# Substitutions in a minibinder against an archaeal H protein

The starting design is a 71-residue helical minibinder that rests its second and third helices against its target, the probable glycine cleavage system H protein 3 of Saccharolobus solfataricus.

Target sequence: MKILGFTFPDDLLYEPEKHVWVRIEDNSVVSIGVTDLGQYMAGKIFQVTAKQKGEKVNGRSVLFSIESAKWIGKFRLPIEGEVFDVNEEVVKNPSIINERPYDSWIVKIRVEDMDIIKRTFKPIQEVYKQFEEEAKRVVR

Starting design: SAAEFRAYKREYEAQAREIRLFARRNPGQRRDLESAVAFQSKFFKGLNEGDVEFARRIVEHRRALLRRLRQ

In silico complex, binder last:
């Protein structure tokens, strides 16, 4: 779906407060990144830090942090599991998030409970109004 | 400490007002600056005294932004 020039792929799940997308890779692994609108509002990203592969995580964990000249995001999400992988290309070259936000997954998590993922993150059809209202204020 | 967090919070709220004032006087940058302030505010929810370092970082970023805008 496109919303005021911002792209939201229909096959992803979304959390619009933090502008997070989730891709379910298989029965237990998810990829996590930042939306097209989120990267636009952040501006050029120059630093990403993330939990390391093998670390246990829960809702109190900062899964990753993103920094630009005008914004800092700390990402705590209600996800329990273990870091399955970290995207080293994103860590080394964070601005690829601005160029290709949906190819620039930041972490992959092996989740303990996929039902929590499906309750927390929603298809674009359930949350597009929230994205549309915010996109109206920033129309590129 | 809680006092430190509240002091940083007051400061970055004051900086948001300064950024908005600058934006009103500079229409070519207004949309970008207003969106930056609004987007940062989405990351304030649930912050408390345990987040004093994050609050300090916000103040530092906004101070640096204001310096660049005034050049």

The binder's helix 2 lies across target Met41 and Trp71 and reaches the target's C-terminal end. Helix 3 follows the target from Glu67 to Lys74, and the loop between the two helices sits near target Arg76.

All structures here are computed, and every change in binding reflects a prediction model's assessment of the interface rather than a measurement. Each candidate is built on, and compared with, the working design, meaning the best one so far.

## Candidate 1: Phe39Tyr, Phe43Val and Phe54Val

On helix 2, binder Phe39 nestles among target His19, Gly38, Met41, Ala42 and Trp71, while binder Phe43 meets target Lys18, Trp71, Gly73 and Phe75. On helix 3, binder Phe54 covers target Ile72 and Lys74. Is this triple variant predicted to bind more strongly than the starting design?

Result: No, far more weakly, and the model cannot place it reliably. The valines probably leave too much surface uncovered, though no single substitution can be blamed.

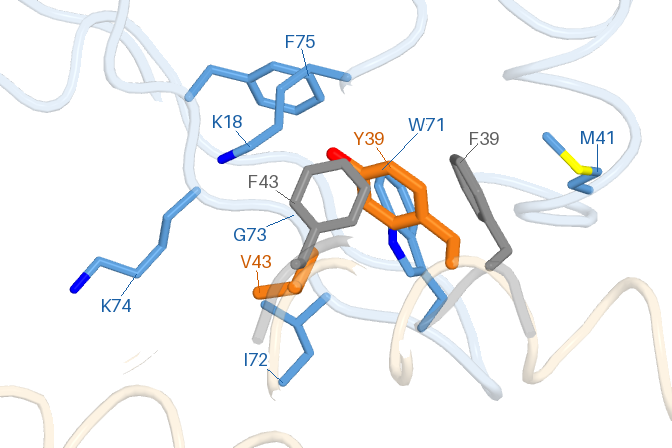
Phe39Tyr and Phe43Val overlaid on the earlier pose near target Met41, Trp71 and Phe75, with old side chains gray, new ones orange and target residues blue. These views use one predicted model apiece and draw its polar contacts as dashes; the text goes by what most predictions agree on, which may be fewer bonds.

## Candidate 2: Phe54Ala, Arg57Lys and His61Phe

All three original residues sit on helix 3 and touch target Ile72. Binder Arg57 also forms a salt bridge with target Glu67, and binder His61 hydrogen-bonds to that glutamate and the nearby target backbone. Would predicted binding suffer from these substitutions?

Result: Yes, severely. No dependable pose emerges, perhaps because nonpolar cover and polar pairing are disturbed together.

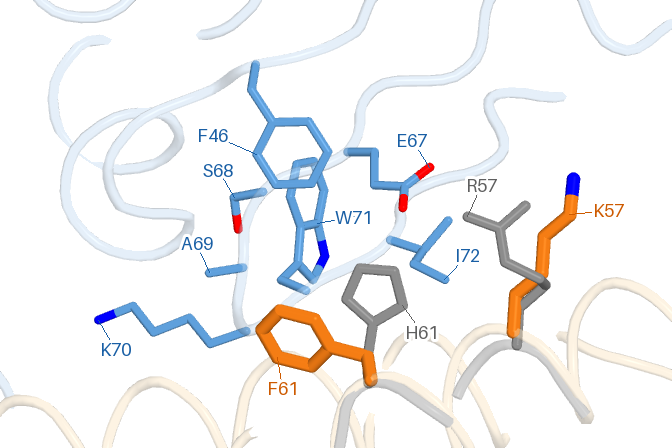
His61Phe and Arg57Lys overlaid on the earlier pose, near target Glu67 and Ile72.

## Candidate 3: Asp32Ala, Gln40Phe and Ile58Val

On helix 2, binder Asp32 pairs with target Lys70, while binder Gln40 leans on target Trp71 and hydrogen-bonds to the backbone of target Ile72. Binder Ile58, on helix 3, only grazes that isoleucine. Is the set expected to enhance or reduce affinity?

Result: It is expected to reduce it greatly, leaving the binder's placement uncertain. Phenylalanine cannot supply glutamine's hydrogen bond, which is one plausible cause among several.

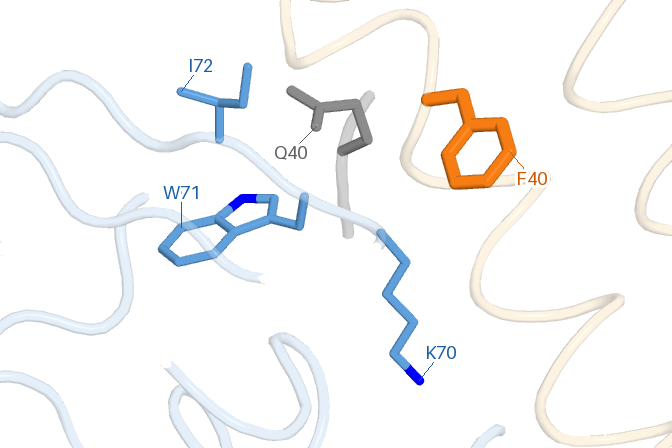
Gln40Phe overlaid on the earlier pose, near target Lys70, Trp71 and Ile72.

## Candidate 4: Arg31Met, Gln40Met and Asp51Gln

Binder Arg31, on helix 2, touches target Val138 and hydrogen-bonds to the backbone of target Val139. Binder Gln40 holds the target backbone at Ile72, and the binder's loop residue Asp51 forms salt bridges with target Lys74 and Arg76. Is this variant a stronger predicted binder than the working design?

Result: No, a far weaker one, with no trustworthy pose. The combined loss of hydrogen bonds and charge pairs is a likely reason.

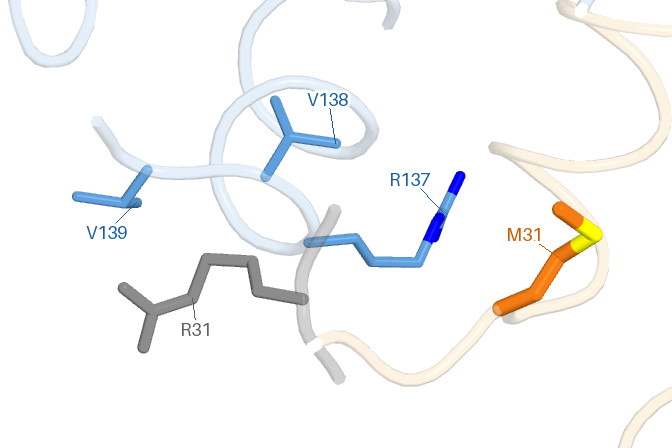
Arg31Met overlaid on the earlier pose, near target Arg137, Val138 and Val139.

## Candidate 5: His61Trp

Binder His61 fits against target Glu67, Ala69 and Ile72, hydrogen-bonding to the glutamate and to the backbone of target Ser68 and Ala69. With tryptophan here, would modelled binding suffer?

Result: Yes, badly, and the complex becomes uncertain. The larger ring probably cannot reproduce histidine's compact polar fit.

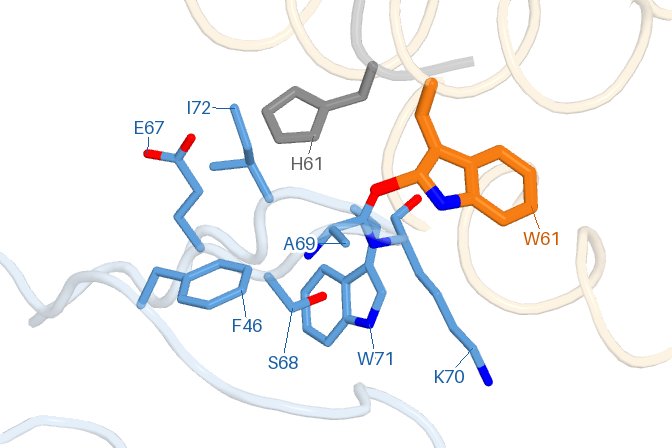
His61Trp beside target Glu67, Ser68, Ala69 and Ile72.

## Candidate 6: Asp51Trp

From the loop, binder Asp51 offers a negative charge to target Lys74 and Arg76. Is tryptophan expected to enhance or reduce affinity?

Result: A large reduction is expected, with no convincing placement. A bulky neutral ring presumably suits this positive patch much less than a small acid does.

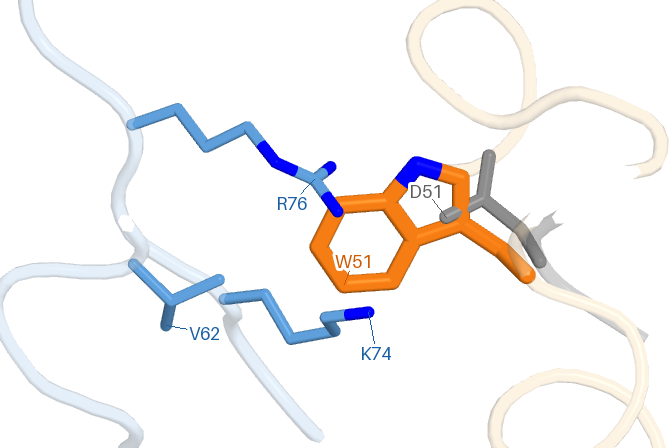
Asp51Trp overlaid on the earlier pose, near target Lys74 and Arg76.

## Candidate 7: Phe39Leu

Binder Phe39 occupies the largely nonpolar site formed by target His19, Gly38, Met41, Ala42 and Trp71. Is the leucine variant predicted to bind more strongly than the working design?

Result: Yes, more strongly, and Phe39Leu is carried forward. Leucine keeps contact with target Met41, Ala42 and Trp71. A few contacts elsewhere disappear, including the salt bridge from binder Asp51 to target Lys74, so the contacts alone do not explain the gain. A somewhat smaller hydrophobic side chain may settle in more easily.

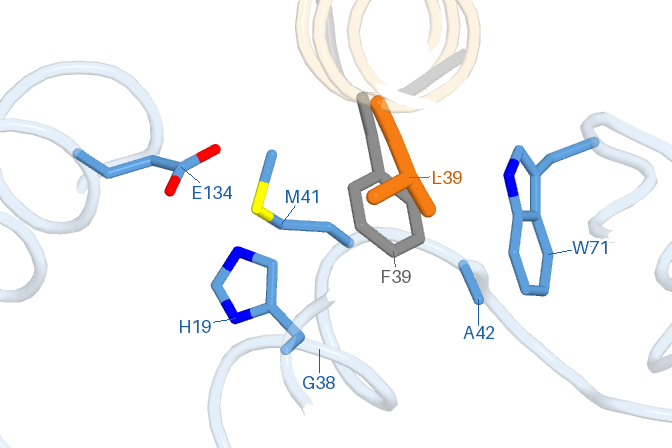
Phe39Leu among target His19, Met41, Ala42 and Trp71.

## Candidate 8: Phe43Ala

The ring of binder Phe43 spans target Lys18, Trp71, Gly73 and Phe75. If it were cut back to a methyl group, would predicted binding suffer?

Result: Yes, greatly, and the model finds no reliable arrangement. Glycine has no side chain, so target Gly73 likely leaves a hollow that needs a large binder residue to fill it.

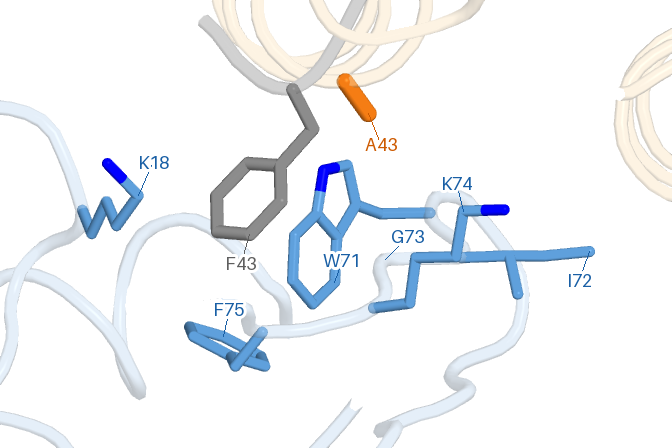
Phe43Ala facing target Lys18, Trp71, Gly73 and Phe75.

## Candidate 9: Ala36Thr, Leu39Gly and Phe43Arg

Along helix 2, binder Ala36 touches target Lys70, and binder Leu39 and Phe43 both rest against target Trp71. Are these substitutions expected to enhance or reduce affinity?

Result: They are expected to reduce it sharply, and the pose is unresolved. Two central hydrophobic side chains go at once, and glycine may also loosen the helix.

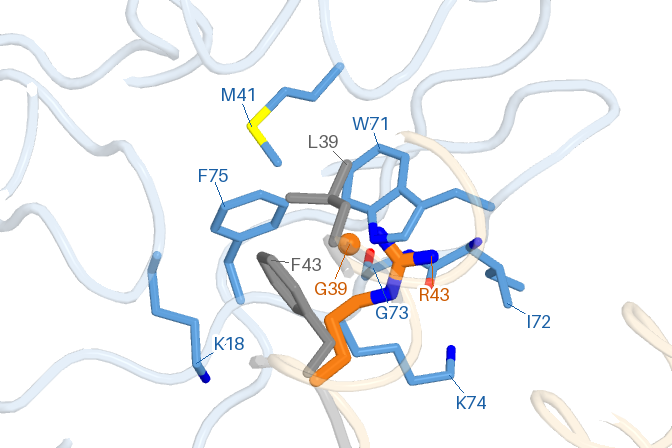
Phe43Arg and Leu39Gly overlaid on the earlier pose, near target Met41, Trp71 and Phe75.

## Candidate 10: Ser35Asp

Binder Ser35, on helix 2, just brushes target Met41 and Val138. Is the aspartate variant a stronger predicted binder than the working design?

Result: No, a much weaker one, lacking a credible pose. Burying a charge between two nonpolar side chains is probably costly.

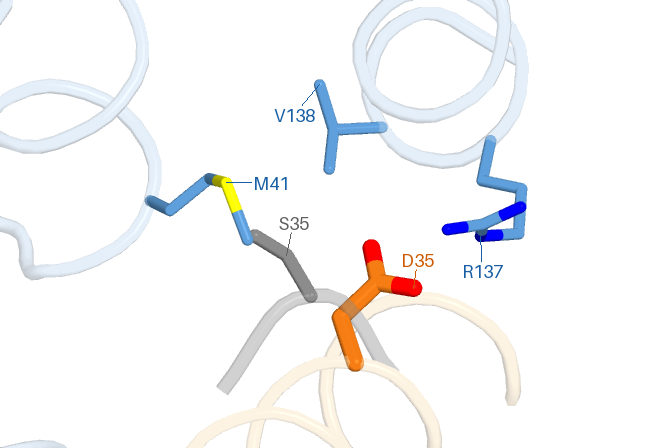
Ser35Asp near target Met41, Arg137 and Val138.

## Candidate 11: Phe43His

Binder Phe43 lays a nonpolar ring over the target strand that carries Trp71, Gly73 and Phe75. With histidine in its place, would computed binding suffer?

Result: Yes, it would. Histidine keeps those neighbours and adds a hydrogen bond to the backbone of target Lys74. That bond apparently does not make up for a smaller, more polar ring, although the penalty is milder than with alanine.

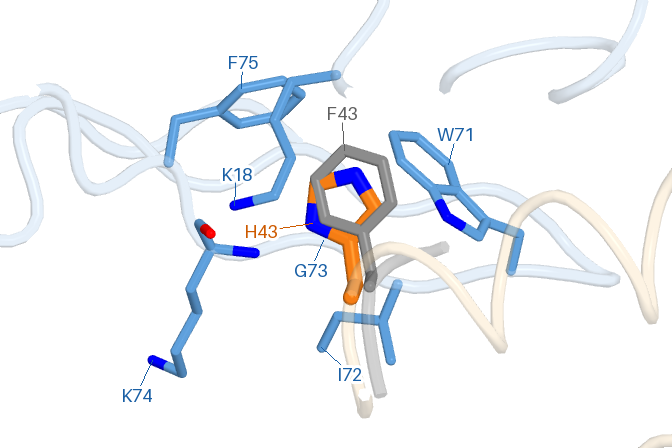
Phe43His against target Trp71, Gly73, Lys74 and Phe75.

## Candidate 12: Ser35Ala

Binder Ser35 carries a hydroxyl group and makes only glancing contact with target Met41 and Val138. Is alanine expected to enhance or reduce affinity?

Result: It is expected to enhance it, and Ser35Ala joins Phe39Leu in the working design. Alanine sits snugly against both target residues, and binder Arg31 gains contact with target Val139 and Arg140. Together with the aspartate result, this suggests a preference for a nonpolar group. Alanine's tendency to form helices may also help.

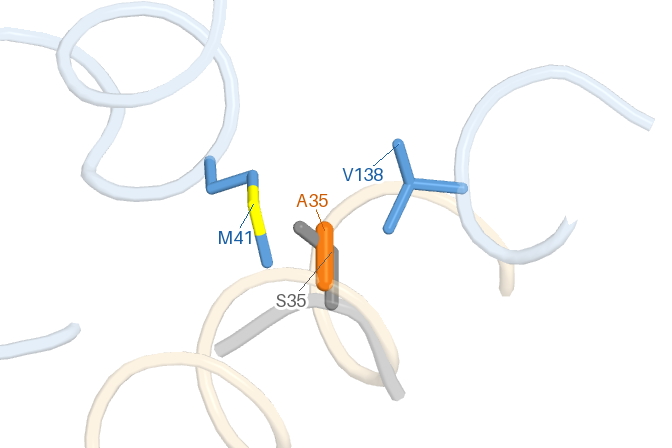
Ser35Ala beside target Met41 and Val138.

## Candidate 13: Ala38His

Binder Ala38, on helix 2, scarcely reaches target Met41. Is the histidine variant predicted to bind more strongly than the working design?

Result: No, about equally, so alanine stays. Histidine hydrogen-bonds to target Glu134 and touches target Arg137, while binder Arg31 loses its packing against target Val139. The gains and losses may cancel.

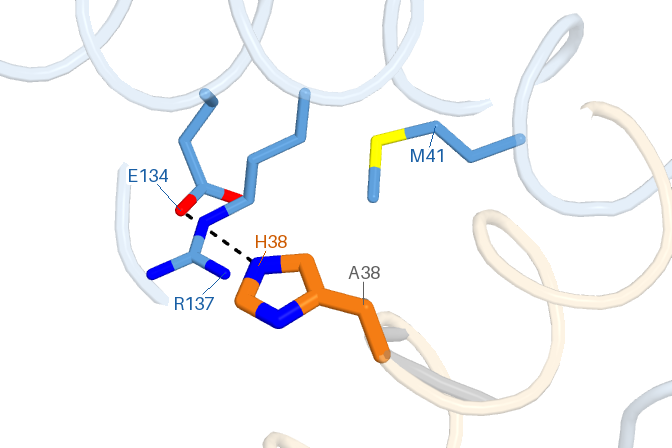
Ala38His near target Met41, Glu134 and Arg137.

## Candidate 14: Ala35Phe, Phe54Tyr and Arg68Val

Binder Ala35 adjoins target Met41 and Val138. On helix 3, binder Phe54 now covers target Ile72, Gly73 and Lys74, and binder Arg68 hydrogen-bonds to the backbone of target Ala69. If all three were replaced, would predicted binding suffer?

Result: Yes, it would. Binder Phe35 additionally reaches target Tyr40, and binder Tyr54 hydrogen-bonds to the target backbone at Ile72 and Lys74, but binder Val68 makes no lasting contact. Crowding at position 35 or the lost arginine bond could outweigh these additions.

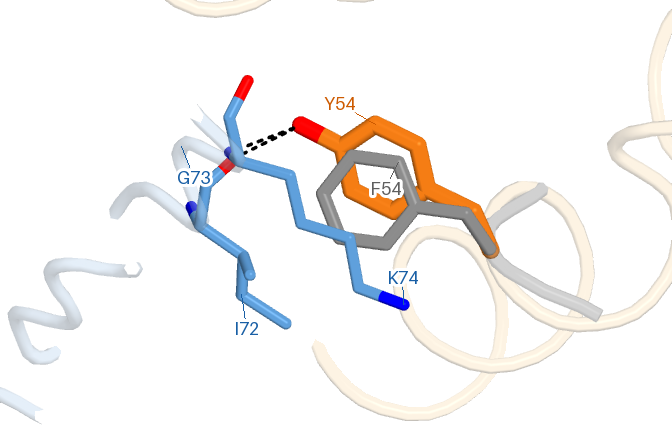
Phe54Tyr over target Ile72, Gly73 and Lys74.

## Candidate 15: Phe54Trp

Binder Phe54 lies along the target strand from Ile72 to Lys74. Is a larger aromatic ring expected to enhance or reduce affinity?

Result: It is expected to do neither, and the working design is unchanged. Tryptophan touches target Ser65, Ile72 and Lys74, so the site seems to accept extra bulk without rewarding it.

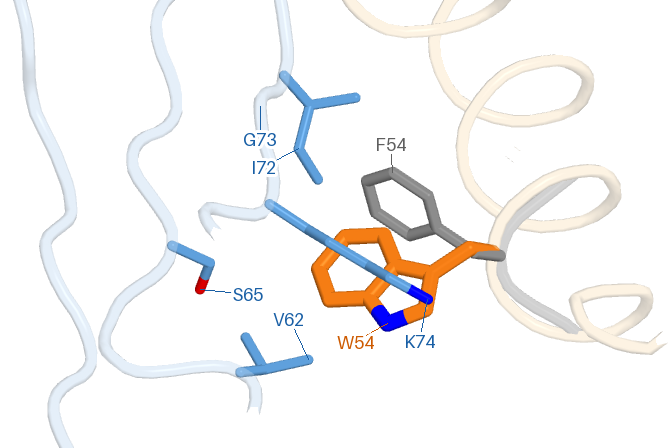
Phe54Trp near target Ser65, Ile72 and Lys74.

## Candidate 16: Phe54Glu

Binder Phe54 touches both the nonpolar Ile72 and the positively charged Lys74 of the target. Is the glutamate variant a stronger predicted binder than the working design?

Result: No, a far weaker one, with no secure placement. In this background, the new charge apparently cannot compensate for losing the ring's packing.

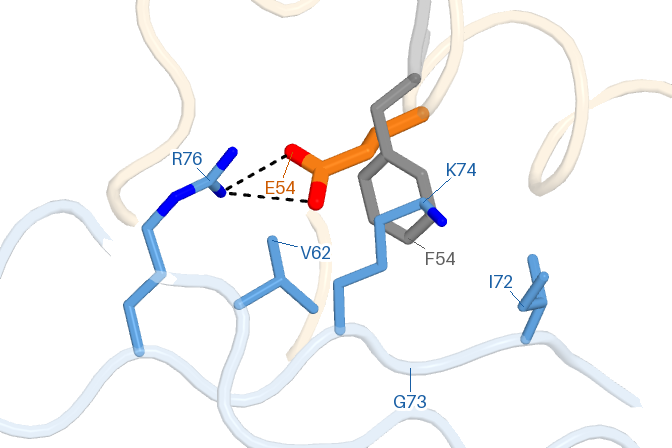
Phe54Glu near target Val62, Ile72, Lys74 and Arg76.

## Candidate 17: Ala38His, Phe54Glu and Arg62Gln

Binder Ala38 skims target Met41, binder Phe54 covers target Ile72 to Lys74, and binder Arg62, on helix 3, has no consistent target partner. If these substitutions were made together, would predicted binding suffer?

Result: No, it would actually improve greatly, and all three enter the working design. Binder His38 hydrogen-bonds to target Glu134 and Arg137 and touches target Val138. Binder Glu54 lies along target Lys74 and forms a salt bridge with target Arg76. Binder Gln62 hydrogen-bonds to the backbone of target Lys70.

On its own, Ala38His is neutral in the predictions and Phe54Glu is very damaging, so the effects depend on context. Removing a positive charge near target Lys70 may let helix 3 settle where the glutamate can pair. Arg62Gln is not tested alone, however, so the credit belongs to the combination.

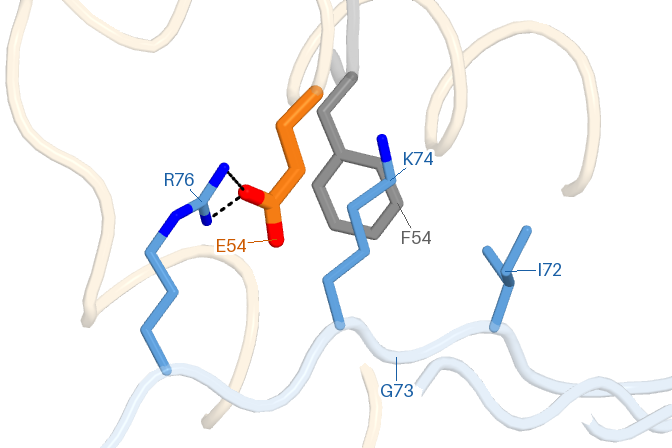
Phe54Glu with target Ile72, Gly73, Lys74 and Arg76.

## Candidate 18: His38Tyr

Binder His38 engages Glu134, Arg137 and Val138 on the target's C-terminal helix. Is tyrosine expected to enhance or reduce affinity?

Result: Neither is expected, and histidine is retained. Tyrosine keeps the hydrogen bond to target Glu134 and touches target Met41 and Arg137, which suggests that either polar ring can serve.

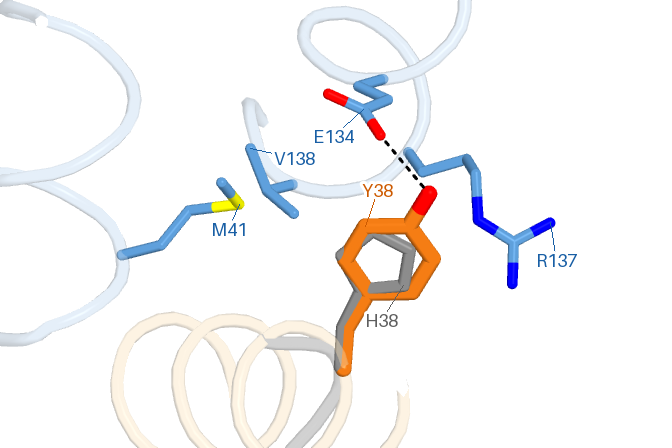
His38Tyr beside target Met41, Glu134, Arg137 and Val138.

## Candidate 19: Ala36Lys

The methyl group of binder Ala36 rests against target Lys70. With lysine here, would modelled binding suffer?

Result: Yes, heavily. The new lysine touches target Met41 and Lys70 and hydrogen-bonds to the methionine's backbone. Other contacts are lost, including those of binder Ala35 with target Met41 and binder Arg31 with target Arg140. A long positive side chain beside a target lysine probably unsettles helix 2 through crowding or repulsion.

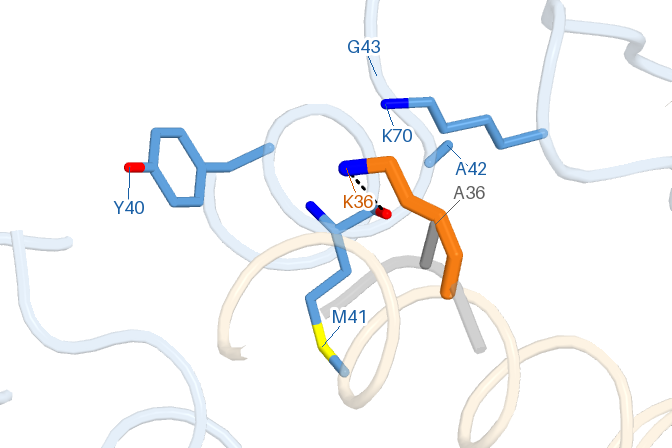
Ala36Lys near target Met41, Ala42 and Lys70.

## The final design: Ser35Ala, Ala38His, Phe39Leu, Phe54Glu and Arg62Gln

Candidate 17 is the best overall. It is predicted to bind far better than the starting design, and its interface is modelled with confidence.

Final sequence: SAAEFRAYKREYEAQAREIRLFARRNPGQRRDLEAAVHLQSKFFKGLNEGDVEEARRIVEHQRALLRRLRQ

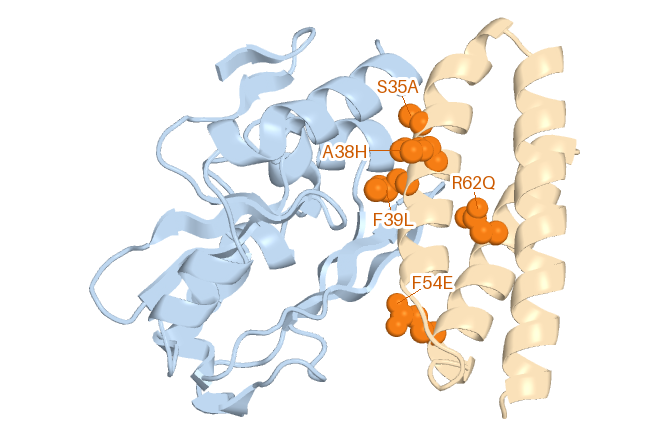
The whole final complex, with the target pale blue, the binder pale orange and the side chains that differ from the start as orange spheres.

## What this target wants from a binder

The predictions favor a nonpolar core on helix 2, facing target Met41, Trp71, Phe75 and Val138. The binder does best with alanine at 35, leucine at 39 and phenylalanine at 43, with a small residue kept at 36.

Around that core, they favor well-placed polar groups. Binder Gln40, His61, Gln62 and Arg68 hydrogen-bond to the target backbone from Ser68 to Ile72, although only His61 is probed alone. Binder Arg31, Lys42 and a histidine or tyrosine at 38 engage the target's C-terminal region. Binder position 54 accepts phenylalanine or tryptophan, while glutamate, paired with target Arg76, is favored only alongside binder His38 and Gln62.

The predictions argue against aspartate at binder position 35, lysine at 36, a small or polar residue at 43, and tryptophan at 51 or 61. An added contact does not by itself mean better predicted binding, and a substitution that fails alone can still belong in a favorable combination.